Q: A tryptophan near the N-terminus stands out at this site. What protein does it belong to, and what is the binder?

A: The target is ferrous iron transport protein A from Rhodovastum atsumiense, and the binder is a 93-residue minibinder. All structures and effects here come from computation, not experiment.

Q: So these are the sequences.

Target: MSWFNRDARELPTLLPLPLTLADLEPGQHGVVLGITRENETLKRRLTALGMIRGAEIVLDWVAPMGNPCAYRLRGYRLSLRNEDARNVLLSAAWQPVPRPHTPRLHRP

Starting binder: SKLDKLYKEFDEKFEKLFPGQEITPLSKKHEKILESMKKNTSKDELIKIAEKGIKALDRMIKNYEKEDYSDDDVDAIEAFQLAKQALIILESQ

Co-folded model of the target and the binder:
């Protein structure tokens, strides 16, 4: 199951593309398209953690200063600065389904 | 028409990279840029913006096929976002 939740009674809200990882807000999901080659050390590290085409990533939390951001990838938590996250291209992005009854600002 | 060709070319190339997706709306920061484009950008300039964005899509498609992305591909995102907005403005005229 790629970026759609098969157990959901409703489909998640798709976000317009194109996006980089730096464009996500807390709670939003993305599917990795690829990582730019200019920072080869970063690309090797993220690739070794499983950040490859088709991988799902979630933005959990943004530090009070706006940098770094905490992401989840395949059970790992990793911190990236926005400058580095801009190098991660996304092929899809979505926001989880709203809570029933009393919709409110969705937790990122 | 030339505009119809530009629309078709943009949509076909965008769909190749992002099947079933929509162009991300520009941020609130870019809303002022969009309004300025409507008021201050000639039809000829809008066409050039659209052509530049289509070239950016061509470049990104080539890099996608090779799995070889660069900072140019990050910059290309803004170029084809602006091209989509230019095409919307051109259609409304």
């Amino acid at each position: 199951m790629s970026w759609f939740n098969r157990d959901a009674r409703e489909l998640p809200t798709l976000l317009p593309l194109p996006l980089t990882l730096a464009d996500l807000e807390p709670g939003q999901h993305g599917v990795v398209l690829g990582i730019t080659r200019e920072n080869e050390t970063l690309k090797r590290r993220l690739t070794a953690l499983g950040m490859i085409r088709g991988a799902e990533i979630v933005l959990d939390w943004v530090a009070p200063m706006g940098n770094p951001c905490a992401y989840r990838l395949r059970g790992y938590r990793l911190s990236l600065r926005n400058e580095d996250a801009r190098n991660v291209l996304l092929s899809a992005a979505w926001q989880p389904v709203p809570r029933p009854h009393t919709p409110r600002l969705h937790r990122p | 028409s030339k505009l119809d060709k530009l629309y078709k070319e943009f949509d076909e190339k965008f769909e190749k990279l992002f099947p079933g997706q929509e162009i991300t709306p520009l941020s609130k920061k870019h809303e002022k840029i969009l309004e300025s484009m409507k008021k201050n950008t000639s039809k000829d300039e809008l066409i050039k913006i659209a052509e530049k964005g289509i070239k950016a899509l061509d470049r990104m498609i080539k890099n996608y096929e090779k799995e070889d992305y660069s900072d140019d591909d990050v910059d290309a995102i803004e170029a084809f976002q602006l091209a989509k907005q230019a095409l919307i403005i051109l259609e409304s005229q």

The first trial makes the binder mutations E22→L, M60→K and Y69→G. What do the original residues touch?

A: The start has no reliable docking, so their partners are unknown. The trial is predicted to be deleterious. The variant has no dependable placement either, leaving no contacts to explain why.

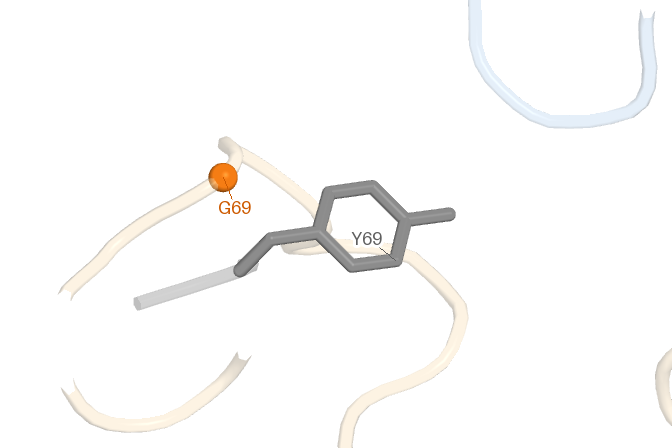
Y69→G, with no target residue near enough to draw; close-ups show old side chains in gray, new ones in orange and target residues in blue. Each close-up shows one of several predicted models, with close polar atoms joined by dashes; the text follows the consensus of the predictions, so the two can differ.

Q: What about F18→N and S70→Y in the loops, with D73→W in helix 4, again from the start?

A: Computed binding goes down. The docking remains uncertain, and the start stays in place.

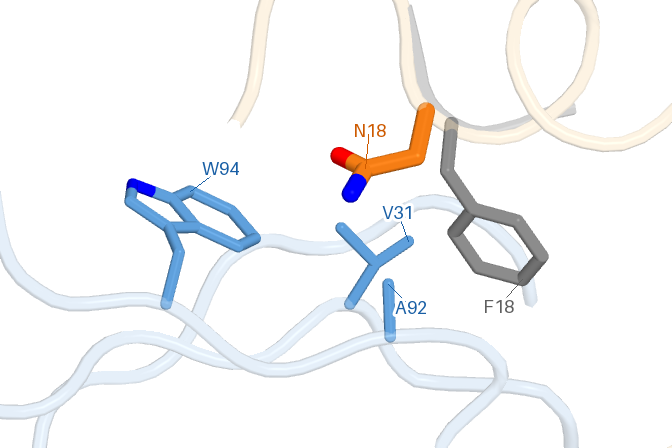
F18→N with target V31, A92 and W94.

Q: And G20→K in a loop, with D71→M in helix 4?

A: This variant is predicted to bind more tightly and becomes the best design so far. A credible complex emerges: M71 rests against target T36, E38 and N87, with a backbone hydrogen bond to E38. K20 has no stable partner. Replacing an aspartate near acidic E38 may remove repulsion, though the two mutations are not separated.

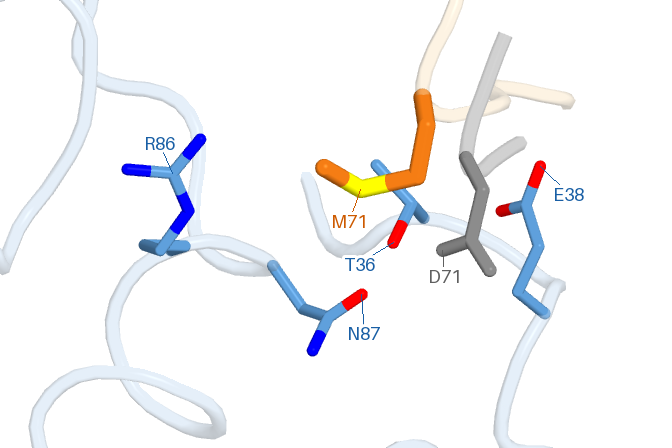
D71→M with target T36, E38, R86 and N87.

Q: Binder F18 now lies against target L17 and S91. Binder Y69 covers target L33, G34, T36 and L89, and its backbone hydrogen-bonds to R37. What do F18→A and Y69→Q do?

A: They are predicted to be strongly deleterious, and the docking becomes unreliable again. Removing both rings probably takes away too much nonpolar surface.

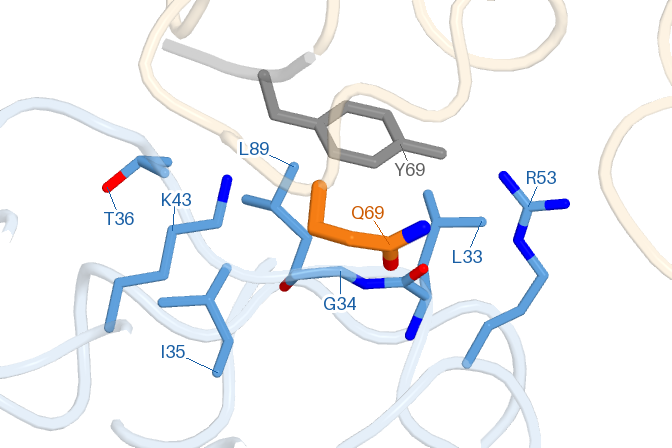
Y69→Q with target L33, G34, T36 and L89.

Q: Next come F18→Y, Y64→F and E78→F. In helix 3, Y64 contacts target L33 and R53, while E78 in helix 4 only grazes target L19.

A: The set is predicted to be neutral and is not kept. Y18 retains only target S91, F64 keeps the tyrosine's contacts, and F78 reaches target A8, L15 and L19 as the binder shifts. Gains and losses may cancel.

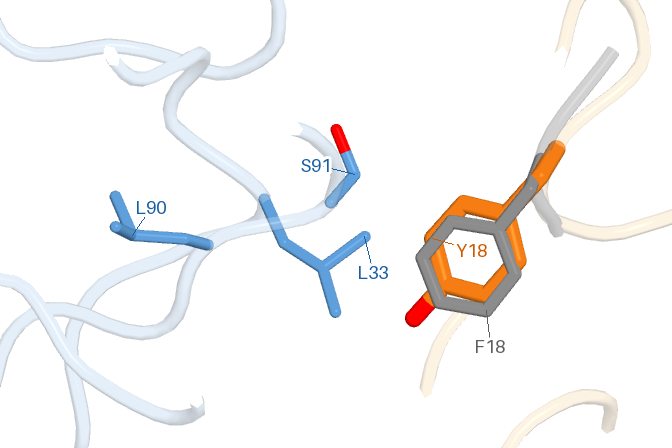
F18→Y with target L33, L90 and S91.

Q: What about Y69→M alone, at the loop position over target L33 and L89?

A: Computed binding goes up, making this the best design so far. M69 keeps both leucines and a backbone hydrogen bond to target R37, but leaves G34 and T36. The binder shifts, and its E67 loses a salt bridge to target R53. Contacts alone do not explain the gain; perhaps the patch prefers a side chain without a polar tip.

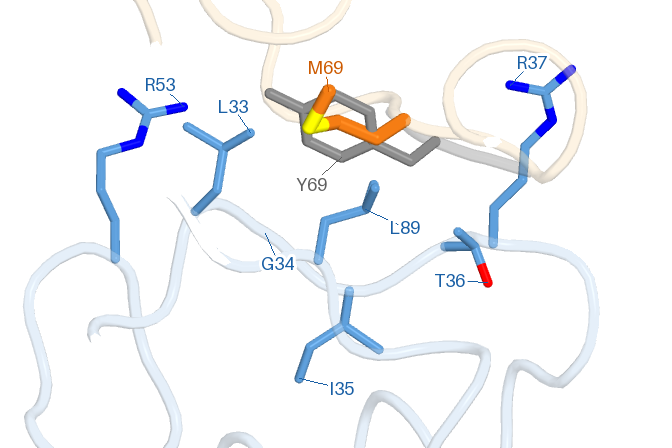
Y69→M with target L33, R37 and L89.

Q: Then I23→F, M69→D and I88→F? Besides M69 on its leucines, binder I23 touches target T13 and L15, and binder I88 touches target L11.

A: The variant is predicted to bind much more weakly, with no trustworthy docking. A carboxylate against leucines is a plausible cause, although either added ring could contribute.

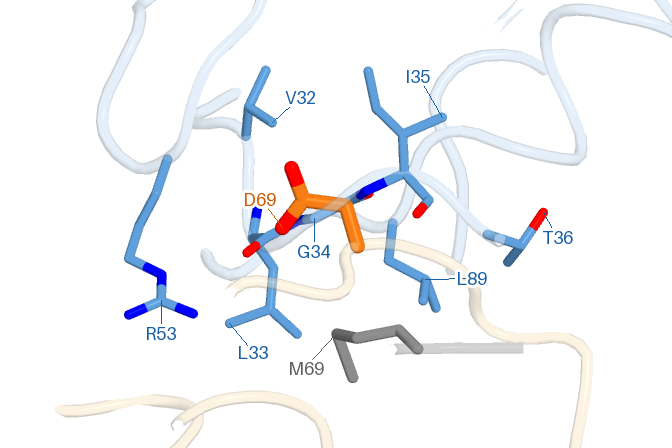
M69→D with target L33, T36 and L89.

Q: How about E22→G, M69→F and D75→T? E22 brushes target L15, M69 sits as before, and D75 has no regular partner.

A: This is predicted to be beneficial and becomes the best design so far. F69 spans target L33, G34, T36 and L89 and keeps the backbone bond to R37. G22 and T75 make no lasting contact. Phenylalanine offers tyrosine's coverage without the hydroxyl, which may help, but so might removing two negative charges.

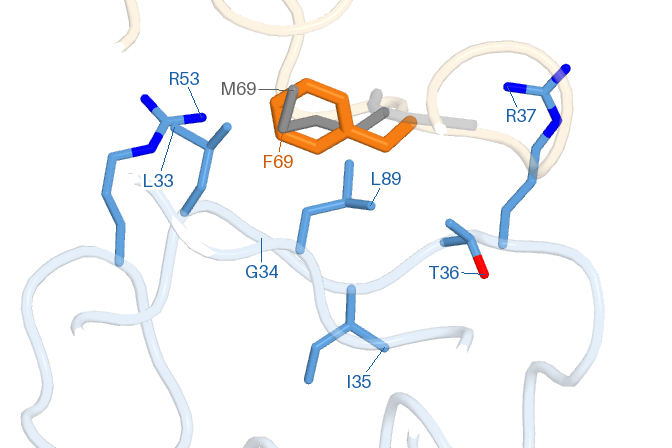
M69→F with target L33, G34, T36 and L89.

Q: Consider L26→R, Y64→D and Q81→N. L26 skims target P16, Y64 contacts target L33 and R53, and Q81 hydrogen-bonds to the backbone of target L17.

A: Computed binding goes down. D64 forms a salt bridge with R53 but leaves L33, and R26 finds no partner. N81 still touches L17 but loses the hydrogen bond, possibly because it is too short.

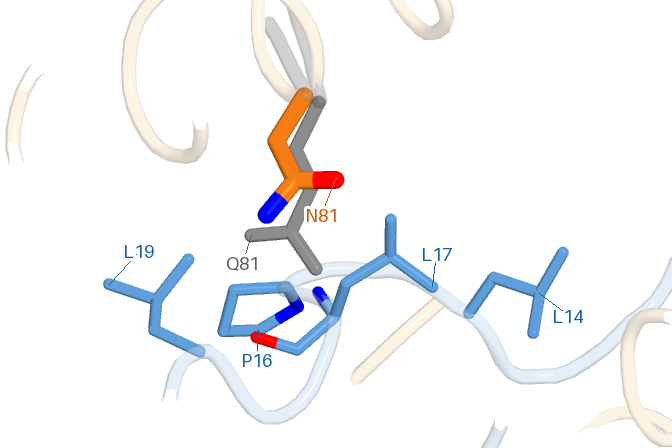
Q81→N with target L14, P16, L17 and L19.

Q: F80 in helix 4 has no consistent target contact. Does F80→Y matter?

A: It is predicted to be deleterious. Y80 has no partner either, but the binder shifts, its F18 leaving target P18 and its F10 meeting target W3. The effect seems indirect, perhaps through the binder's own packing.

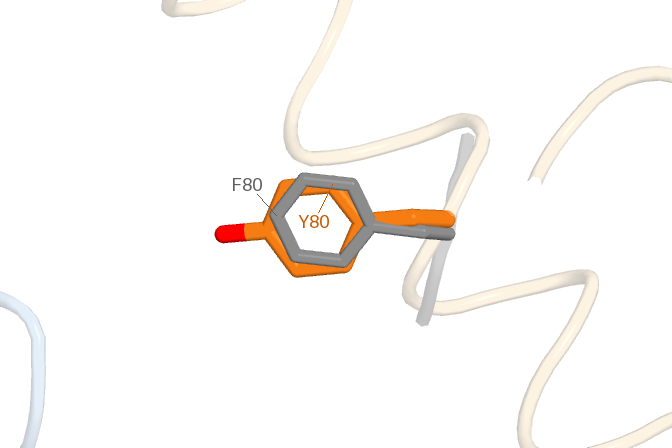
F80→Y, with no target residue near enough to draw.

Q: What of I23→F and T24→V? In this loop, I23 lightly touches target W3 and L14, and T24 lies on target P16.

A: Computed binding is essentially unchanged, and neither is kept. F23 meets target F4, and V24 contacts target L14 and P16. Binder F18 loses target P18, which may offset those additions.

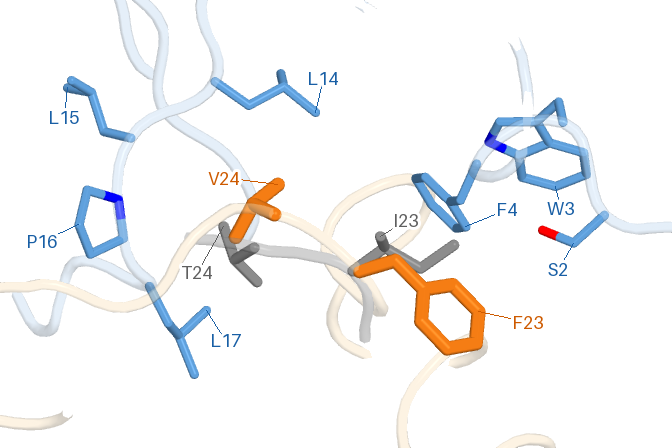
I23→F and T24→V with target F4, L14 and P16.

Q: And F14→R, F18→I and V74→L? F14 in helix 1 grazes target L17, F18 contacts target P18 and S91, and V74 contacts target T20 and L89.

A: The variant is predicted to bind far more weakly, in a different orientation. R14 has no stable contact, I18 keeps only S91, and L74 retains the valine's partners. The two lost rings are the likelier cause.

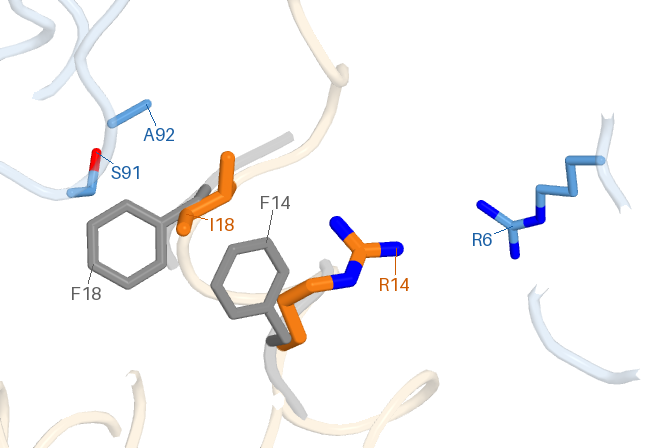
F18→I and F14→R with target R6, S91 and A92.

Q: Another trial makes Q21→L, Y64→W and E67→R. Q21 rests on target A92, Y64 on target L33 and R53, and E67 on R53.

A: Computed binding falls sharply. L21 only brushes target L17, and W64 hardly reaches L33. R67 puts a positive charge beside target R53, so repulsion is a likely contributor.

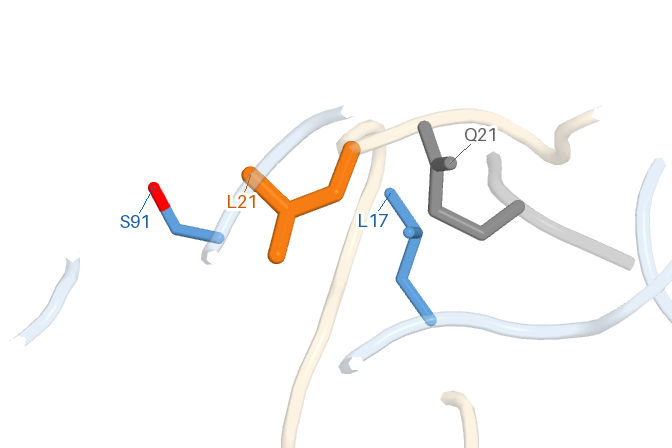
Q21→L with target L17 and S91.

Q: What about Q21→M, M60→W and M71→N? Q21 again starts on target A92, M60 skims target L33 and L89, and M71 contacts target T36, E38 and N87.

A: These are predicted to be highly deleterious. M21 makes only glancing contacts, and W60 settles on L33. N71 holds E38 but loses T36 and N87, suggesting that methionine's reach matters, though both sets that replace Q21 fare poorly.

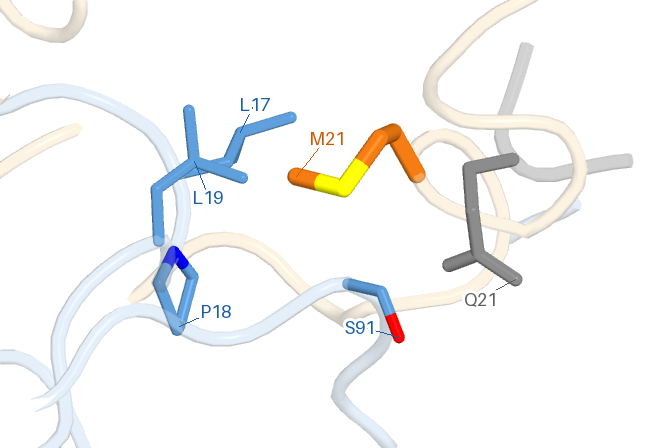
Q21→M with target L17, P18, L19 and S91.

Q: Now P25→K, Y64→D and S92→A. P25 grazes target L14 and P16, Y64 lies against target L33 and R53, and S92 has no fixed partner.

A: The variant is predicted to bind more tightly and becomes the best design so far. D64 keeps the backbone hydrogen bond to R53 and adds a salt bridge. K25 brushes target F4 and L15, and A92 brushes target R6. The binder shifts, bringing its F14 onto target L19 and its F18 onto target L19 and L33. That repacking may matter, since D64 also appears in an earlier set with weaker predicted binding.

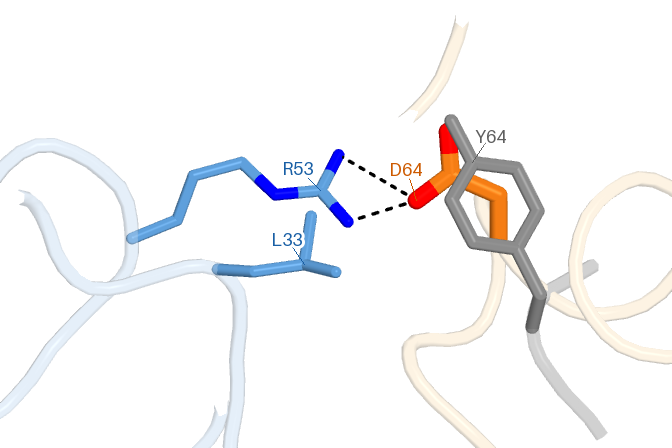
Y64→D with target L33 and R53.

Q: From there, what do F14→Y, F18→M and L26→Y do? F14 contacts target L17 and L19, F18 target L19, L33 and L90, and L26 target W3 and P16.

A: Computed binding drops steeply. Y14 loses its partners, M18 touches only target S91, and Y26 moves to target L14. Binder E67 also loses its salt bridge to target R53. The leucine cluster probably suits the two phenylalanines better.

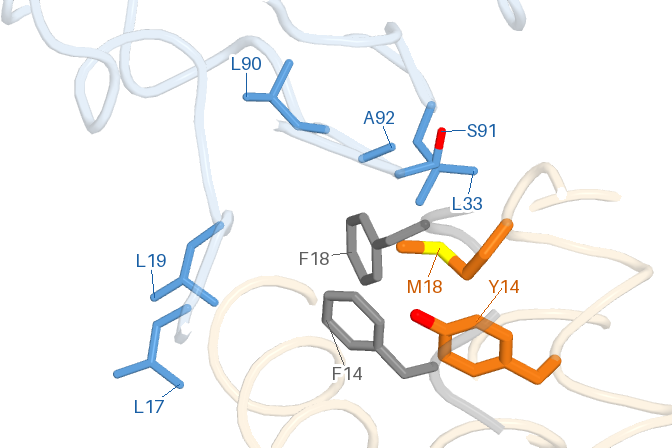
F18→M and F14→Y with target L17, L19, L33, L90 and S91.

Q: And I23→F, L26→R and E31→L? I23 now nestles among target P18, Q28, A93 and W94, L26 contacts target W3 and P16, and E31 skims W3.

A: The set is predicted to be deleterious. F23 and R26 merely graze target T13 and P12, respectively, and L31 has no partner. Binder F18 slips off target L33 and L90. The loop appears to lose its nonpolar fit.

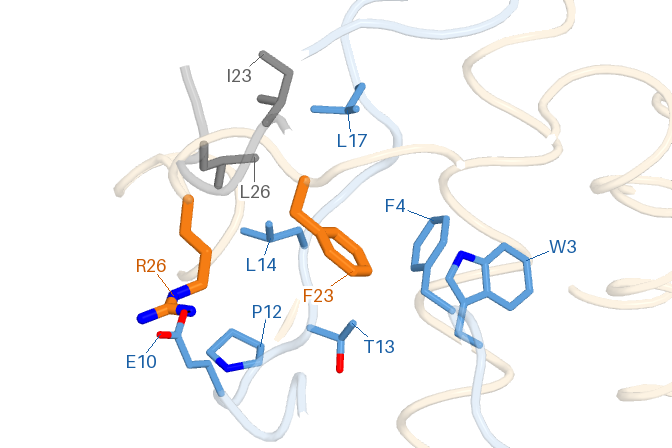
I23→F and L26→R with target W3, P12 and T13.

Q: What happens with G22→F, N63→D and S70→N? G22 brushes target A93, W94 and Q95, N63 brushes target R37, and S70 hydrogen-bonds to target E38.

A: This variant is predicted to bind much more weakly. F22 only skims target L15, D63 has no stable contact, and N70 trades the E38 bond for contact with R37. Binder F14 and F18 both leave target L19. A ring replacing glycine may disturb that loop, but its effect is not isolated.

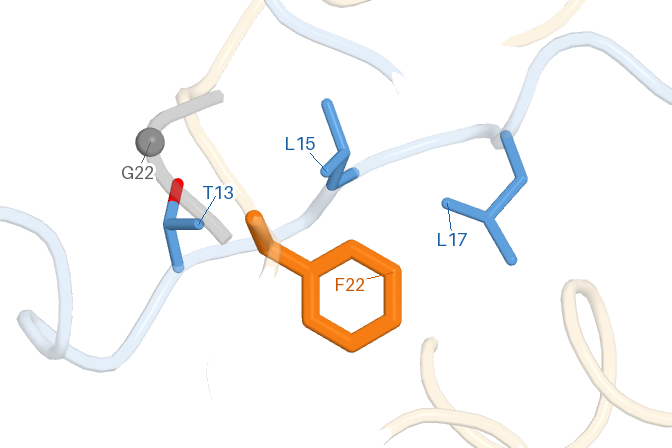
G22→F with target T13, L15 and L17.

Q: Which design is best overall?

A: The one completed by P25→K, Y64→D and S92→A, which also carries G20→K, E22→G, Y69→F, D71→M and D75→T. It is predicted to bind far more tightly than the start, with a confidently modelled interface.

Final binder: SKLDKLYKEFDEKFEKLFPKQGITKLSKKHEKILESMKKNTSKDELIKIAEKGIKALDRMIKNDEKEDFSMDDVTAIEAFQLAKQALIILEAQ

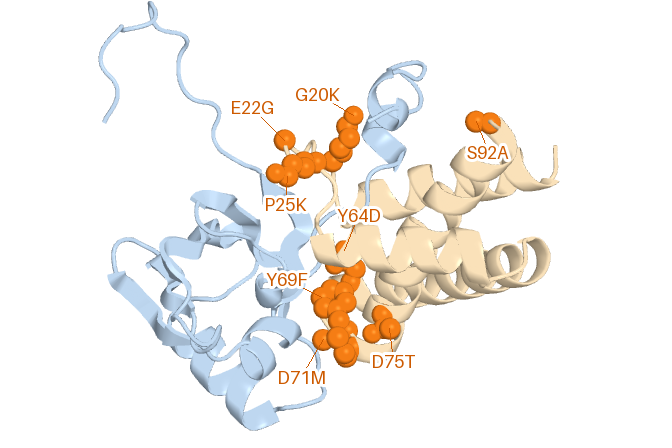
The final complex, with the target pale blue, the binder pale orange and side chains that differ from the start as orange spheres.

Q: What does this target want from a binder?

A: The predictions favor nonpolar packing bordered by complementary charges. Binder position 69 suits phenylalanine or methionine over target L33 and L89, with its backbone bonded to R37. Phenylalanines at 14 and 18 cover target L17, L19, L33 and L90, while binder I23 and L26 meet target W94 and W3. Binder M71 reaches target T36 and N87, and binder S70 and Q81 hydrogen-bond to target E38 and the L17 backbone.

In the modelled complex, binder D64 and E67 pair with target R53, binder D68 with target R37, and binder K29 with target D23. The predictions disfavor tyrosine at 80 and, on the weaker evidence of combined mutations, polar side chains at 69, losing the rings at 14 and 18, arginine at 26, and positive charge beside target R53.